Student: How does a binder cover exposed hydrophobic side chains while also satisfying a strand's backbone and the charges nearby? That is the problem at this site on an NmrA family NAD(P)-binding protein from Streptosporangiaceae.

The target is: MARLGLPATFLRPVSFMENYTGGYHLHDGAVATAFAADTPQQIMAVDDVGAFAALAFARPGEWIGRAVDLAGDELTPRRIAAAISEAIGRPLPYVRIPIEVIAQAGEEFAYAYTWLNERGYRADVAFTRALHPGLMDLRTWLRRTGAAQIAGFLAGRQDR

The starting 64-residue minibinder is: MKKGFTPEIVIGPDLPDVKEEAAKANISPETLARLKAKLEEVLEEYRRREGNKAANIEVRFVRD

Computed backbone of the complex, before any changes:
Amino acid sequence: MARLGLPATFLRPVSFMENYTGGYHLHDGAVATAFAADTPQQIMAVDDVGAFAALAFARPGEWIGRAVDLAGDELTPRRIAAAISEAIGRPLPYVRIPIEVIAQAGEEFAYAYTWLNERGYRADVAFTRALHPGLMDLRTWLRRTGAAQIAGFLAGRQDR
Amino acid sequence: MKKGFTPEIVIGPDLPDVKEEAAKANISPETLARLKAKLEEVLEEYRRREGNKAANIEVRFVRD
């Protein structure tokens, strides 16, 4: 209803890998969220959303009128924590926070976790990569930038 | 079936402030700032190279 029929491209990214670079998902030496440890979550890098925006600008005849769900990778939270641990060379265990604890910080957070634990995003990673072959999976993003950002965050909190 | 609350990036005439709904879409404040900065970078480069001042990017949140 809110759309006005303008010539536009609609990019629908999933959750962002960058959520794992700071205190949103990193608590007390752990990856700590309310996601069920073995329910796959779709993620992508912010830079890759930028790449799709650039493609849409460069090829308007191909992109105007398109609505595209975008995902770079799909992993369980357990496997996300394992990939981060490997990339930074130190263990960061996965710890599930009860949703009730998250809700104390705000009902909007509990809303997100409830939905993502139950249904989640349904983008097609292979299709996303076909449109942009440089699309990063989690390990590639960690190697290129994510591990350094995470290590920097952890070092900034380090007085142990 | 439960409804999602997802970001939608619309490439068009406006770039409004959408900060209030980011948490429902599982976007940290820091990540939202990075996303906006990246999209602004892309938009500014496109406007400069192509001279198209009417191009714009909008971030909004939708239910599916």
């Amino acid at each position: 209803m809110a759309r006005l029929g303008l010539p536009a491209t609609f990019l629908r990214p999933v959750s962002f890998m960058e959520n794992y670079t700071g205190g949103y998902h990193l608590h007390d030496g752990a990856v700590a969220t309310a996601f069920a440890a073995d329910t796959p979550q779709q993620i992508m890098a912010v830079d890759d959303v930028g790449a799709f925006a650039a493609l849409a600008f460069a090829r308007p005849g191909e992109w105007i009128g398109r609505a595209v769900d975008l995902a770079g990778d799909e992993l369980t939270p357990r496997r996300i924590a394992a990939a981060i641990s490997e990339a930074i060379g130190r263990p960061l265990p996965y710890v599930r926070i009860p949703i009730e604890v998250i809700a104390q910080a705000g009902e909007e957070f509990a809303y997100a976790y409830t939905w993502l634990n139950e249904r989640g995003y349904r983008a097609d990673v292979a299709f996303t990569r076909a449109l942009h072959p440089g699309l990063m999976d989690l390990r590639t993003w960690l190697r290129r930038t994510g591990a350094a950002q995470i290590a920097g965050f952890l070092a900034g909190r380090q007085d142990r | 079936m439960k409804k999602g609350f997802t970001p939608e990036i619309v490439i068009g005439p406006d770039l409004p402030d959408v900060k209030e709904e980011a948490a429902k879409a599982n976007i940290s404040p820091e990540t939202l700032a990075r996303l906006k900065a990246k999209l602004e970078e892309v938009l500014e480069e496109y406007r400069r190279r192509e001279g198209n001042k009417a191009a714009n990017i909008e971030v909004r949140f939708v239910r599916d």

Tutor: It has to match shape and polarity together. All the structures and binding effects we discuss are computed predictions, not experimental findings.

Student: Does the binder mutation K24M reduce affinity for the target?

Tutor: No, predicted affinity seems steady. Lysine lies against target E108 and Y111; in a shifted pose, methionine instead makes a backbone hydrogen bond to target Y24, perhaps an even trade. The parent, our best design so far, remains the starting one.

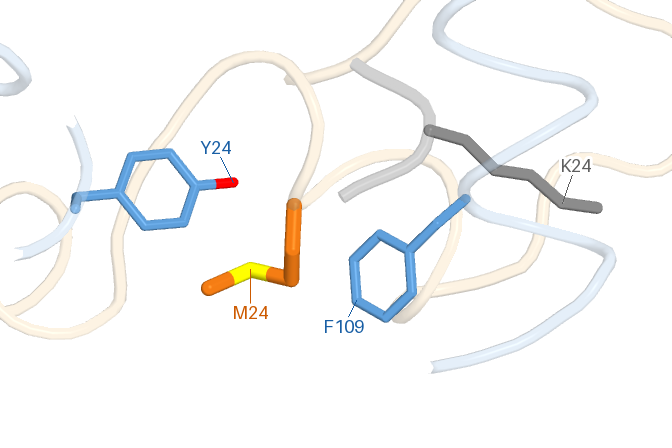
K24M near target Y24 and F109, with the old binder overlaid on the new pose, the old side chain gray, the new orange and target residues blue. Only one of the repeated predictions is pictured each time, with dashes for its possible hydrogen bonds; a bond that most other predictions lack is treated as absent in the text.

Student: Is binding better after F5H/I9N/V42A, or not?

Tutor: It's predicted to be far worse. Position 5 leaves target Y111, position 9 loses its backbone pairing with target L11, and alanine keeps target A53 and F57 but not G50 and A54. The binder shifts, pairing through its second strand. Lost hydrophobic bulk is a plausible cause, but no single mutation can be blamed.

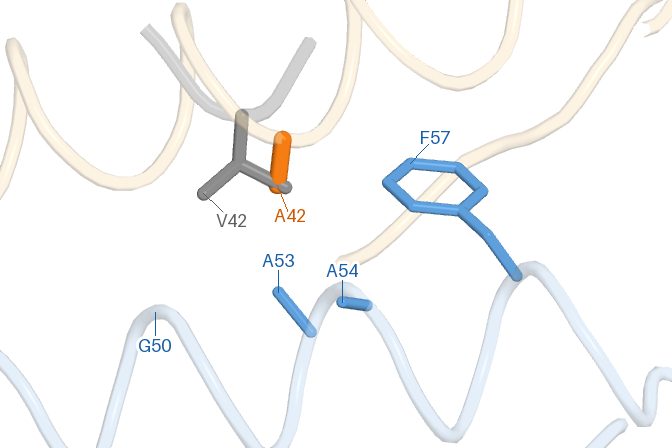
V42A beside target G50, A53, A54 and F57.

Student: Is R63Q an improvement or a regression over the parent?

Tutor: Neither; its predicted binding is on par, so the parent stays. Arginine only grazes target Y111, while glutamine hydrogen-bonds to it, perhaps just replacing a bond to water.

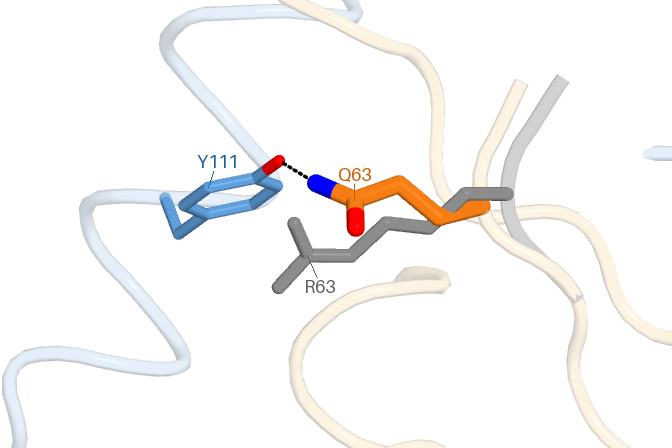
R63Q beside target Y111.

Student: What is the expected outcome of A23G/D64Y?

Tutor: Probably improved binding, and this becomes the parent. Position 23 gives up target E108 and F109, and position 64 loses a salt bridge to target R119. Neither replacement makes a lasting contact. The pose shifts, though, and binder E8 pairs with the backbone of target T9, so the benefit may be indirect.

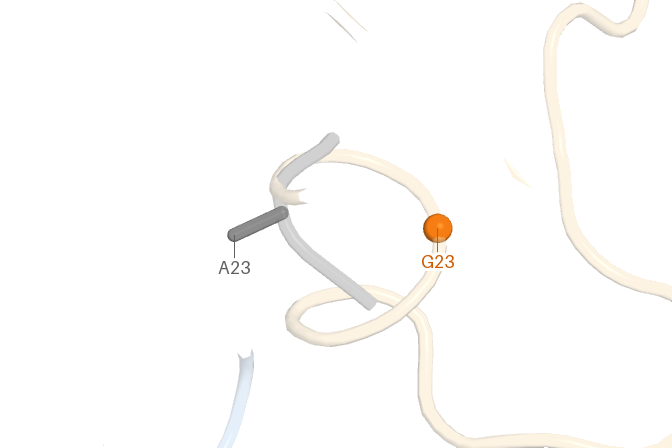
A23G, with the old binder overlaid on the new pose.

Student: Should R34F be avoided?

Tutor: Not necessarily; it's predicted to be neutral, and isn't kept. Arginine's hydrogen bonds to target T21 and Q149 disappear, while phenylalanine stays against target E18 and adds V46. Nonpolar contact may compensate.

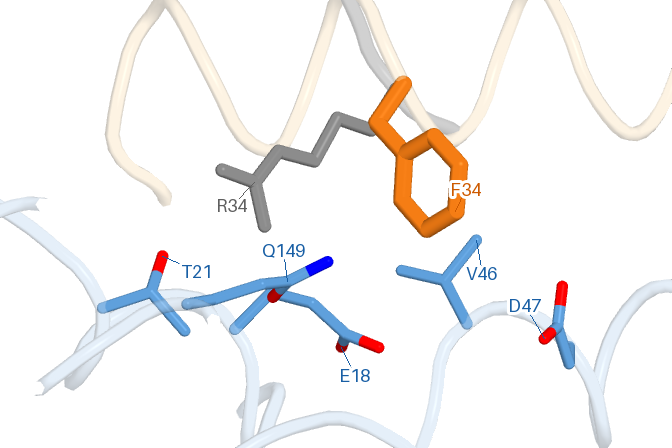
R34F among target E18, T21, V46 and Q149.

Student: Does L35E reduce affinity?

Tutor: Yes, predicted affinity falls sharply. Leucine, on the binder's helix, nestles against target F16, V46 and V49. With glutamate the binder cannot be placed reliably, probably because burying a charge in that oily patch is costly.

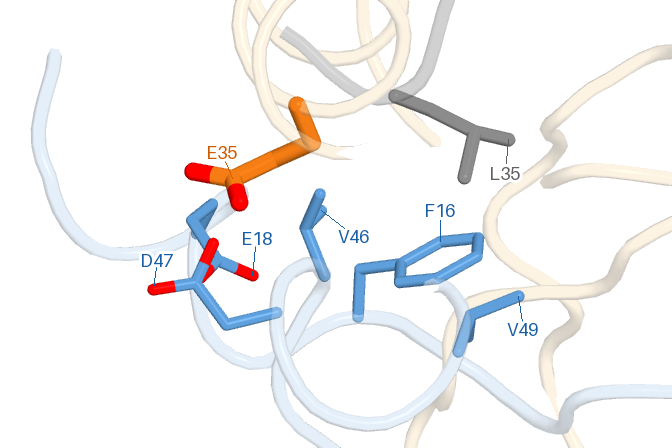
L35E overlaid on the parent's pose, near target F16, V46 and V49.

Student: Is binding better after K3N/L39A/E58R?

Tutor: Better, yes, in the prediction, and all three carry forward. Asparagine reaches target W115, where lysine had no stable partner. Position 39 loses light contact with target V49, G50 and A53, and position 58 its salt bridge to target R3. In the shifted pose, binder E8 forms a salt bridge with target R12, and binder T6 hydrogen-bonds to target Y121. The mutations' contributions can't be separated.

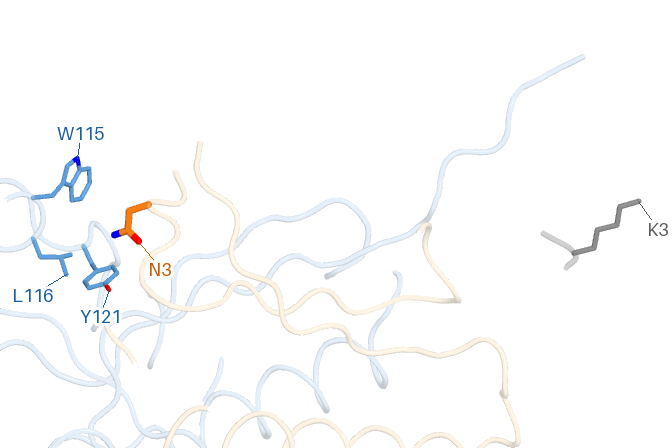
K3N near target W115, L116 and Y121, with the old binder overlaid on the new pose.

Student: Is I9S an improvement or a regression?

Tutor: A large predicted regression. Isoleucine pairs with the backbone of target L11 and touches target L11, P13 and V49. Serine keeps none of this, and the pose moves. A branched hydrophobic side chain probably helps hold the binder's first strand in place.

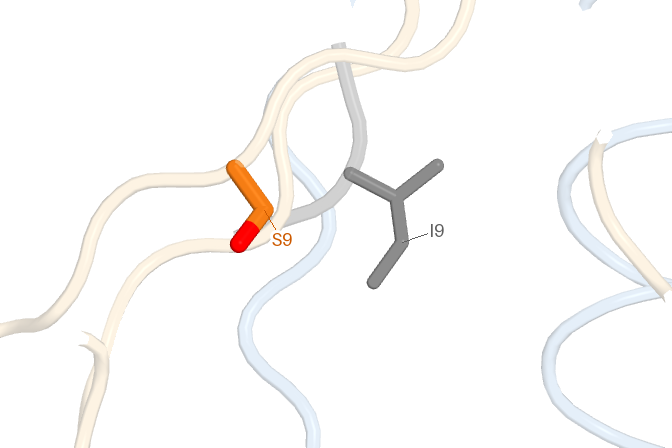
I9S, with the old binder overlaid on the new pose.

Student: What should I expect from R47A?

Tutor: Probably diminished binding. Neither residue at this helix position holds on to the target, yet the pose shifts and binder E8 loses its salt bridge with target R12. Direct contacts don't explain why.

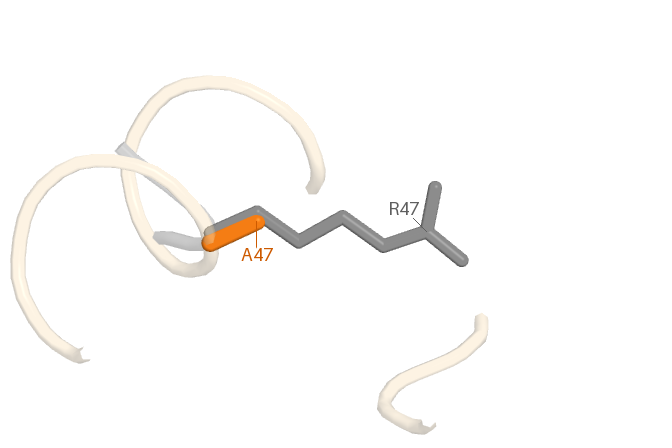
R47A on the binder.

Student: Should K2R/L35M be avoided?

Tutor: Yes, predicted binding drops. Lysine rests against target R12; arginine gains a salt bridge to target D69 but puts its positive charge near that same R12. Methionine retains leucine's partners, target F16, V46 and V49. Repulsion or methionine's greater flexibility could be responsible.

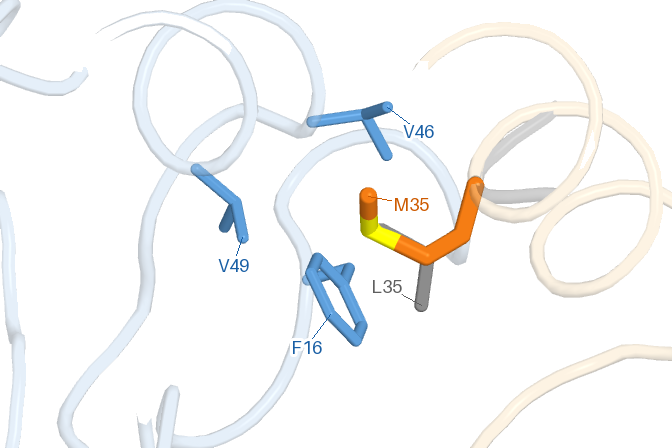
L35M against target F16, V46 and V49.

Student: Does N52D reduce affinity?

Tutor: No, predicted affinity rises, making this the parent. This loop position has no lasting target contact before or after. Elsewhere, binder E8 gains a salt bridge to target R3 and binder Y46 a hydrogen bond to the backbone of target F57, while some packing on target L11 goes. How aspartate brings that about is unclear.

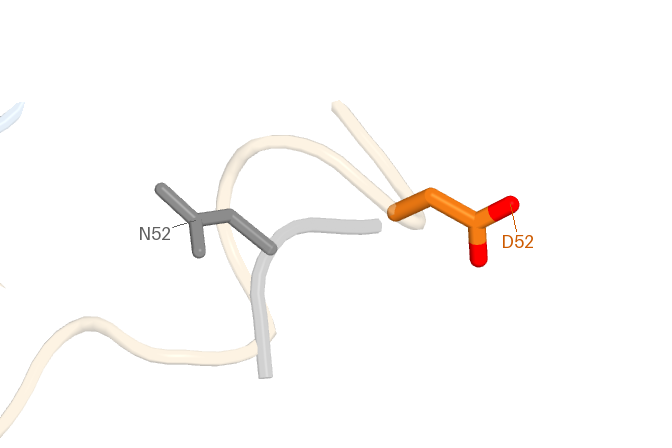
N52D on the binder.

Student: Is binding better after V10R/I11W/L35A, or not?

Tutor: No, it's modelled as much worse. Position 10 leaves target F10. Position 11 abandons backbone pairing with target T9 and contact with A53, A56 and F57, landing on target P13 and F16 as the pose shifts. Alanine keeps only target V46. Each mutation could spoil the hydrophobic fit.

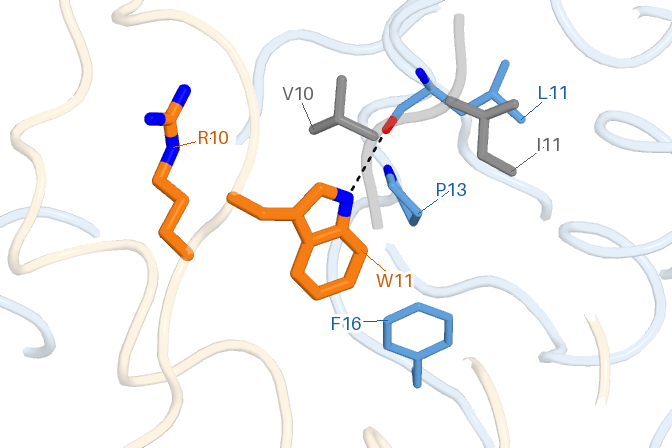
I11W and V10R near target L11, P13 and F16, with the old binder overlaid on the new pose.

Student: Is P16W/T31H/K38G an improvement or a regression?

Tutor: A severe predicted regression, leaving no trustworthy pose. Binder P16 has no regular partner in the parent, but binder T31 hydrogen-bonds to target N19 and binder K38 forms a salt bridge with target D47. Histidine may crowd its site, and glycine may loosen the helix.

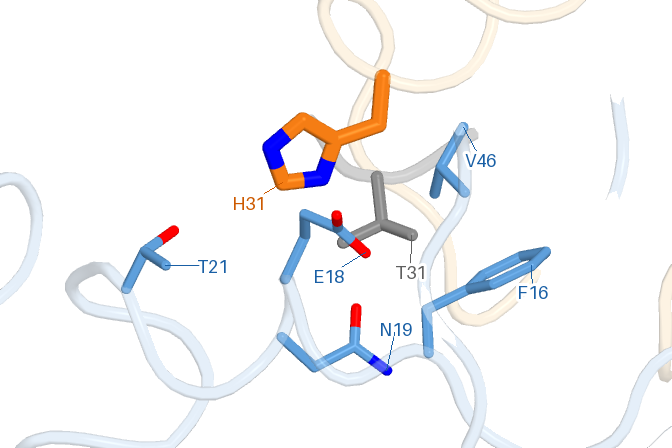
T31H near target F16, E18 and N19.

Student: What is the expected outcome of V10Q/V42Y?

Tutor: Probably greatly diminished binding. Glutamine still touches target F10, while tyrosine keeps target G50 and A54 but loses F57. Its ring may be too large where the helices meet, though glutamine also favors strands less than valine does.

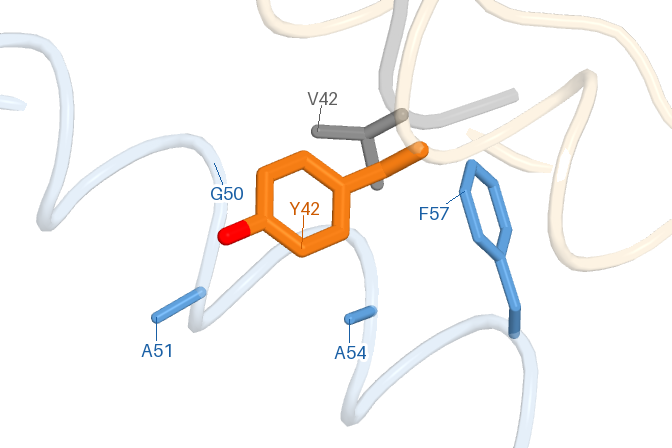
V42Y near target G50, A54 and F57.

Student: Should E8K/R34H/K38Q be avoided?

Tutor: Yes, computed binding drops steeply. Position 8 loses salt bridges to target R3 and R12, and position 38 its bridge to target D47. Histidine hydrogen-bonds to target D47 in place of arginine's bonds to target T21 and Q149. Lost charge pairing is a likely explanation.

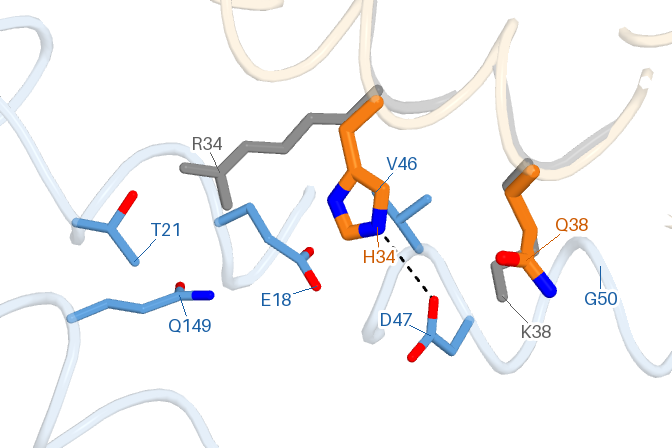
K38Q and R34H near target T21, V46, D47 and Q149.

Student: Does Y64E reduce affinity?

Tutor: No, modelled affinity holds steady, and the parent stays. Both side chains lie against target R12, with glutamate's salt bridge apparently standing in for tyrosine's hydrogen bond.

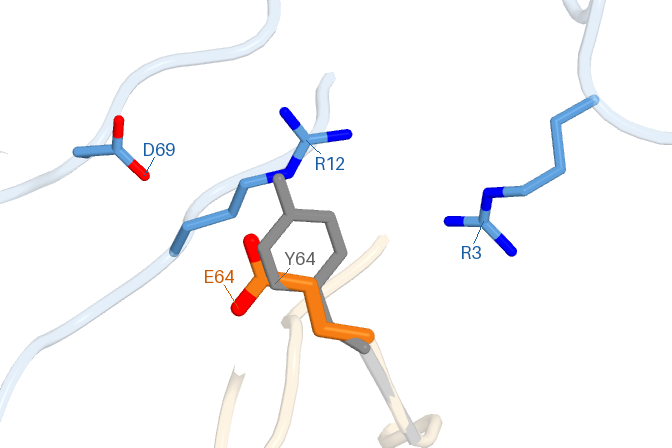
Y64E near target R3, R12 and D69.

Student: Is binding better after M1I/L15Y/K38P?

Tutor: No, it's predicted to be far worse. The pose shifts: previously free position 1 meets target P60, and position 15 moves from brushing target A8 to touching R122. Proline loses lysine's salt bridge and hardly reaches target D47. Lacking a backbone NH, it may also disrupt the helix.

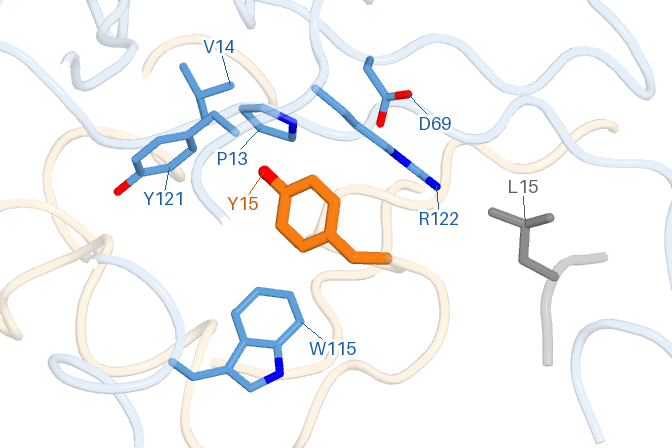
L15Y near target W115, Y121 and R122, with the old binder overlaid on the new pose.

Student: Is L15K/R63M an improvement or a regression?

Tutor: A predicted regression. Position 15 exchanges faint contact with target A8 for faint contact with target L4, G5 and L6, and position 63 stops brushing target R3. That explains little, though binder I27 also loses its backbone hydrogen bond to target Y24.

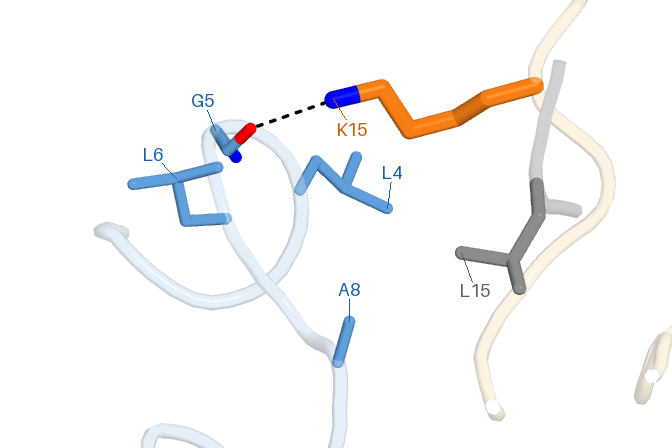
L15K near target L4, G5, L6 and A8.

Student: Which design is best overall?

Tutor: The one carrying K3N/A23G/L39A/N52D/E58R/D64Y. It has a confidently modelled interface and is predicted to bind far better than the start.

Its sequence is: MKNGFTPEIVIGPDLPDVKEEAGKANISPETLARLKAKAEEVLEEYRRREGDKAANIRVRFVRY

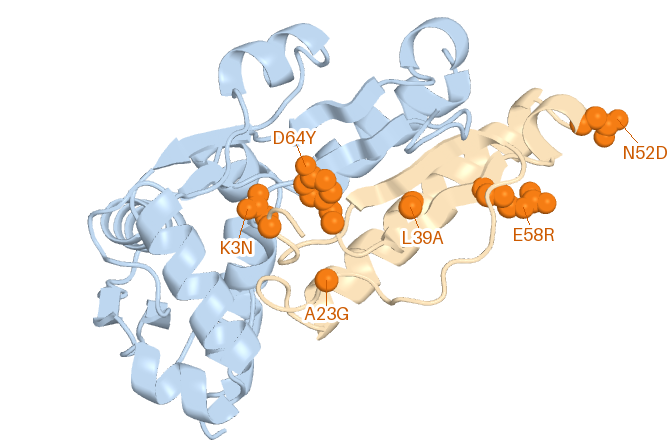
The final complex, with the target pale blue, the binder pale orange and side chains that differ from the start as orange spheres.

Student: So what does this target want from a binder?

Tutor: The predictions favor a hydrophobic strand and helix. On the strand, binder I9 and I11 pair with the backbone of target L11 and T9, while binder V10 covers target F10. On the helix, binder L35 fits target F16, V46 and V49, and compact binder V42 meets target G50, A54 and F57. The evidence is clearest for binder I9 and L35, each mutated alone.

Around these, they favor polar partners: binder E8 for target R3 and R12, binder K38 for target D47, and binder T31 for target N19, although that support comes from combined mutations. Binder positions 24, 34, 63 and 64 tolerate some change, and the predicted gains come from mutations outside the central contacts, perhaps by adjusting the pose.

They disfavor a small polar residue at binder position 9, an acid at 35 and, for unclear reasons, alanine at 47. Less certainly, they argue against bulky rings at 11 or 42, a positive charge at 8 and helix breakers at 38.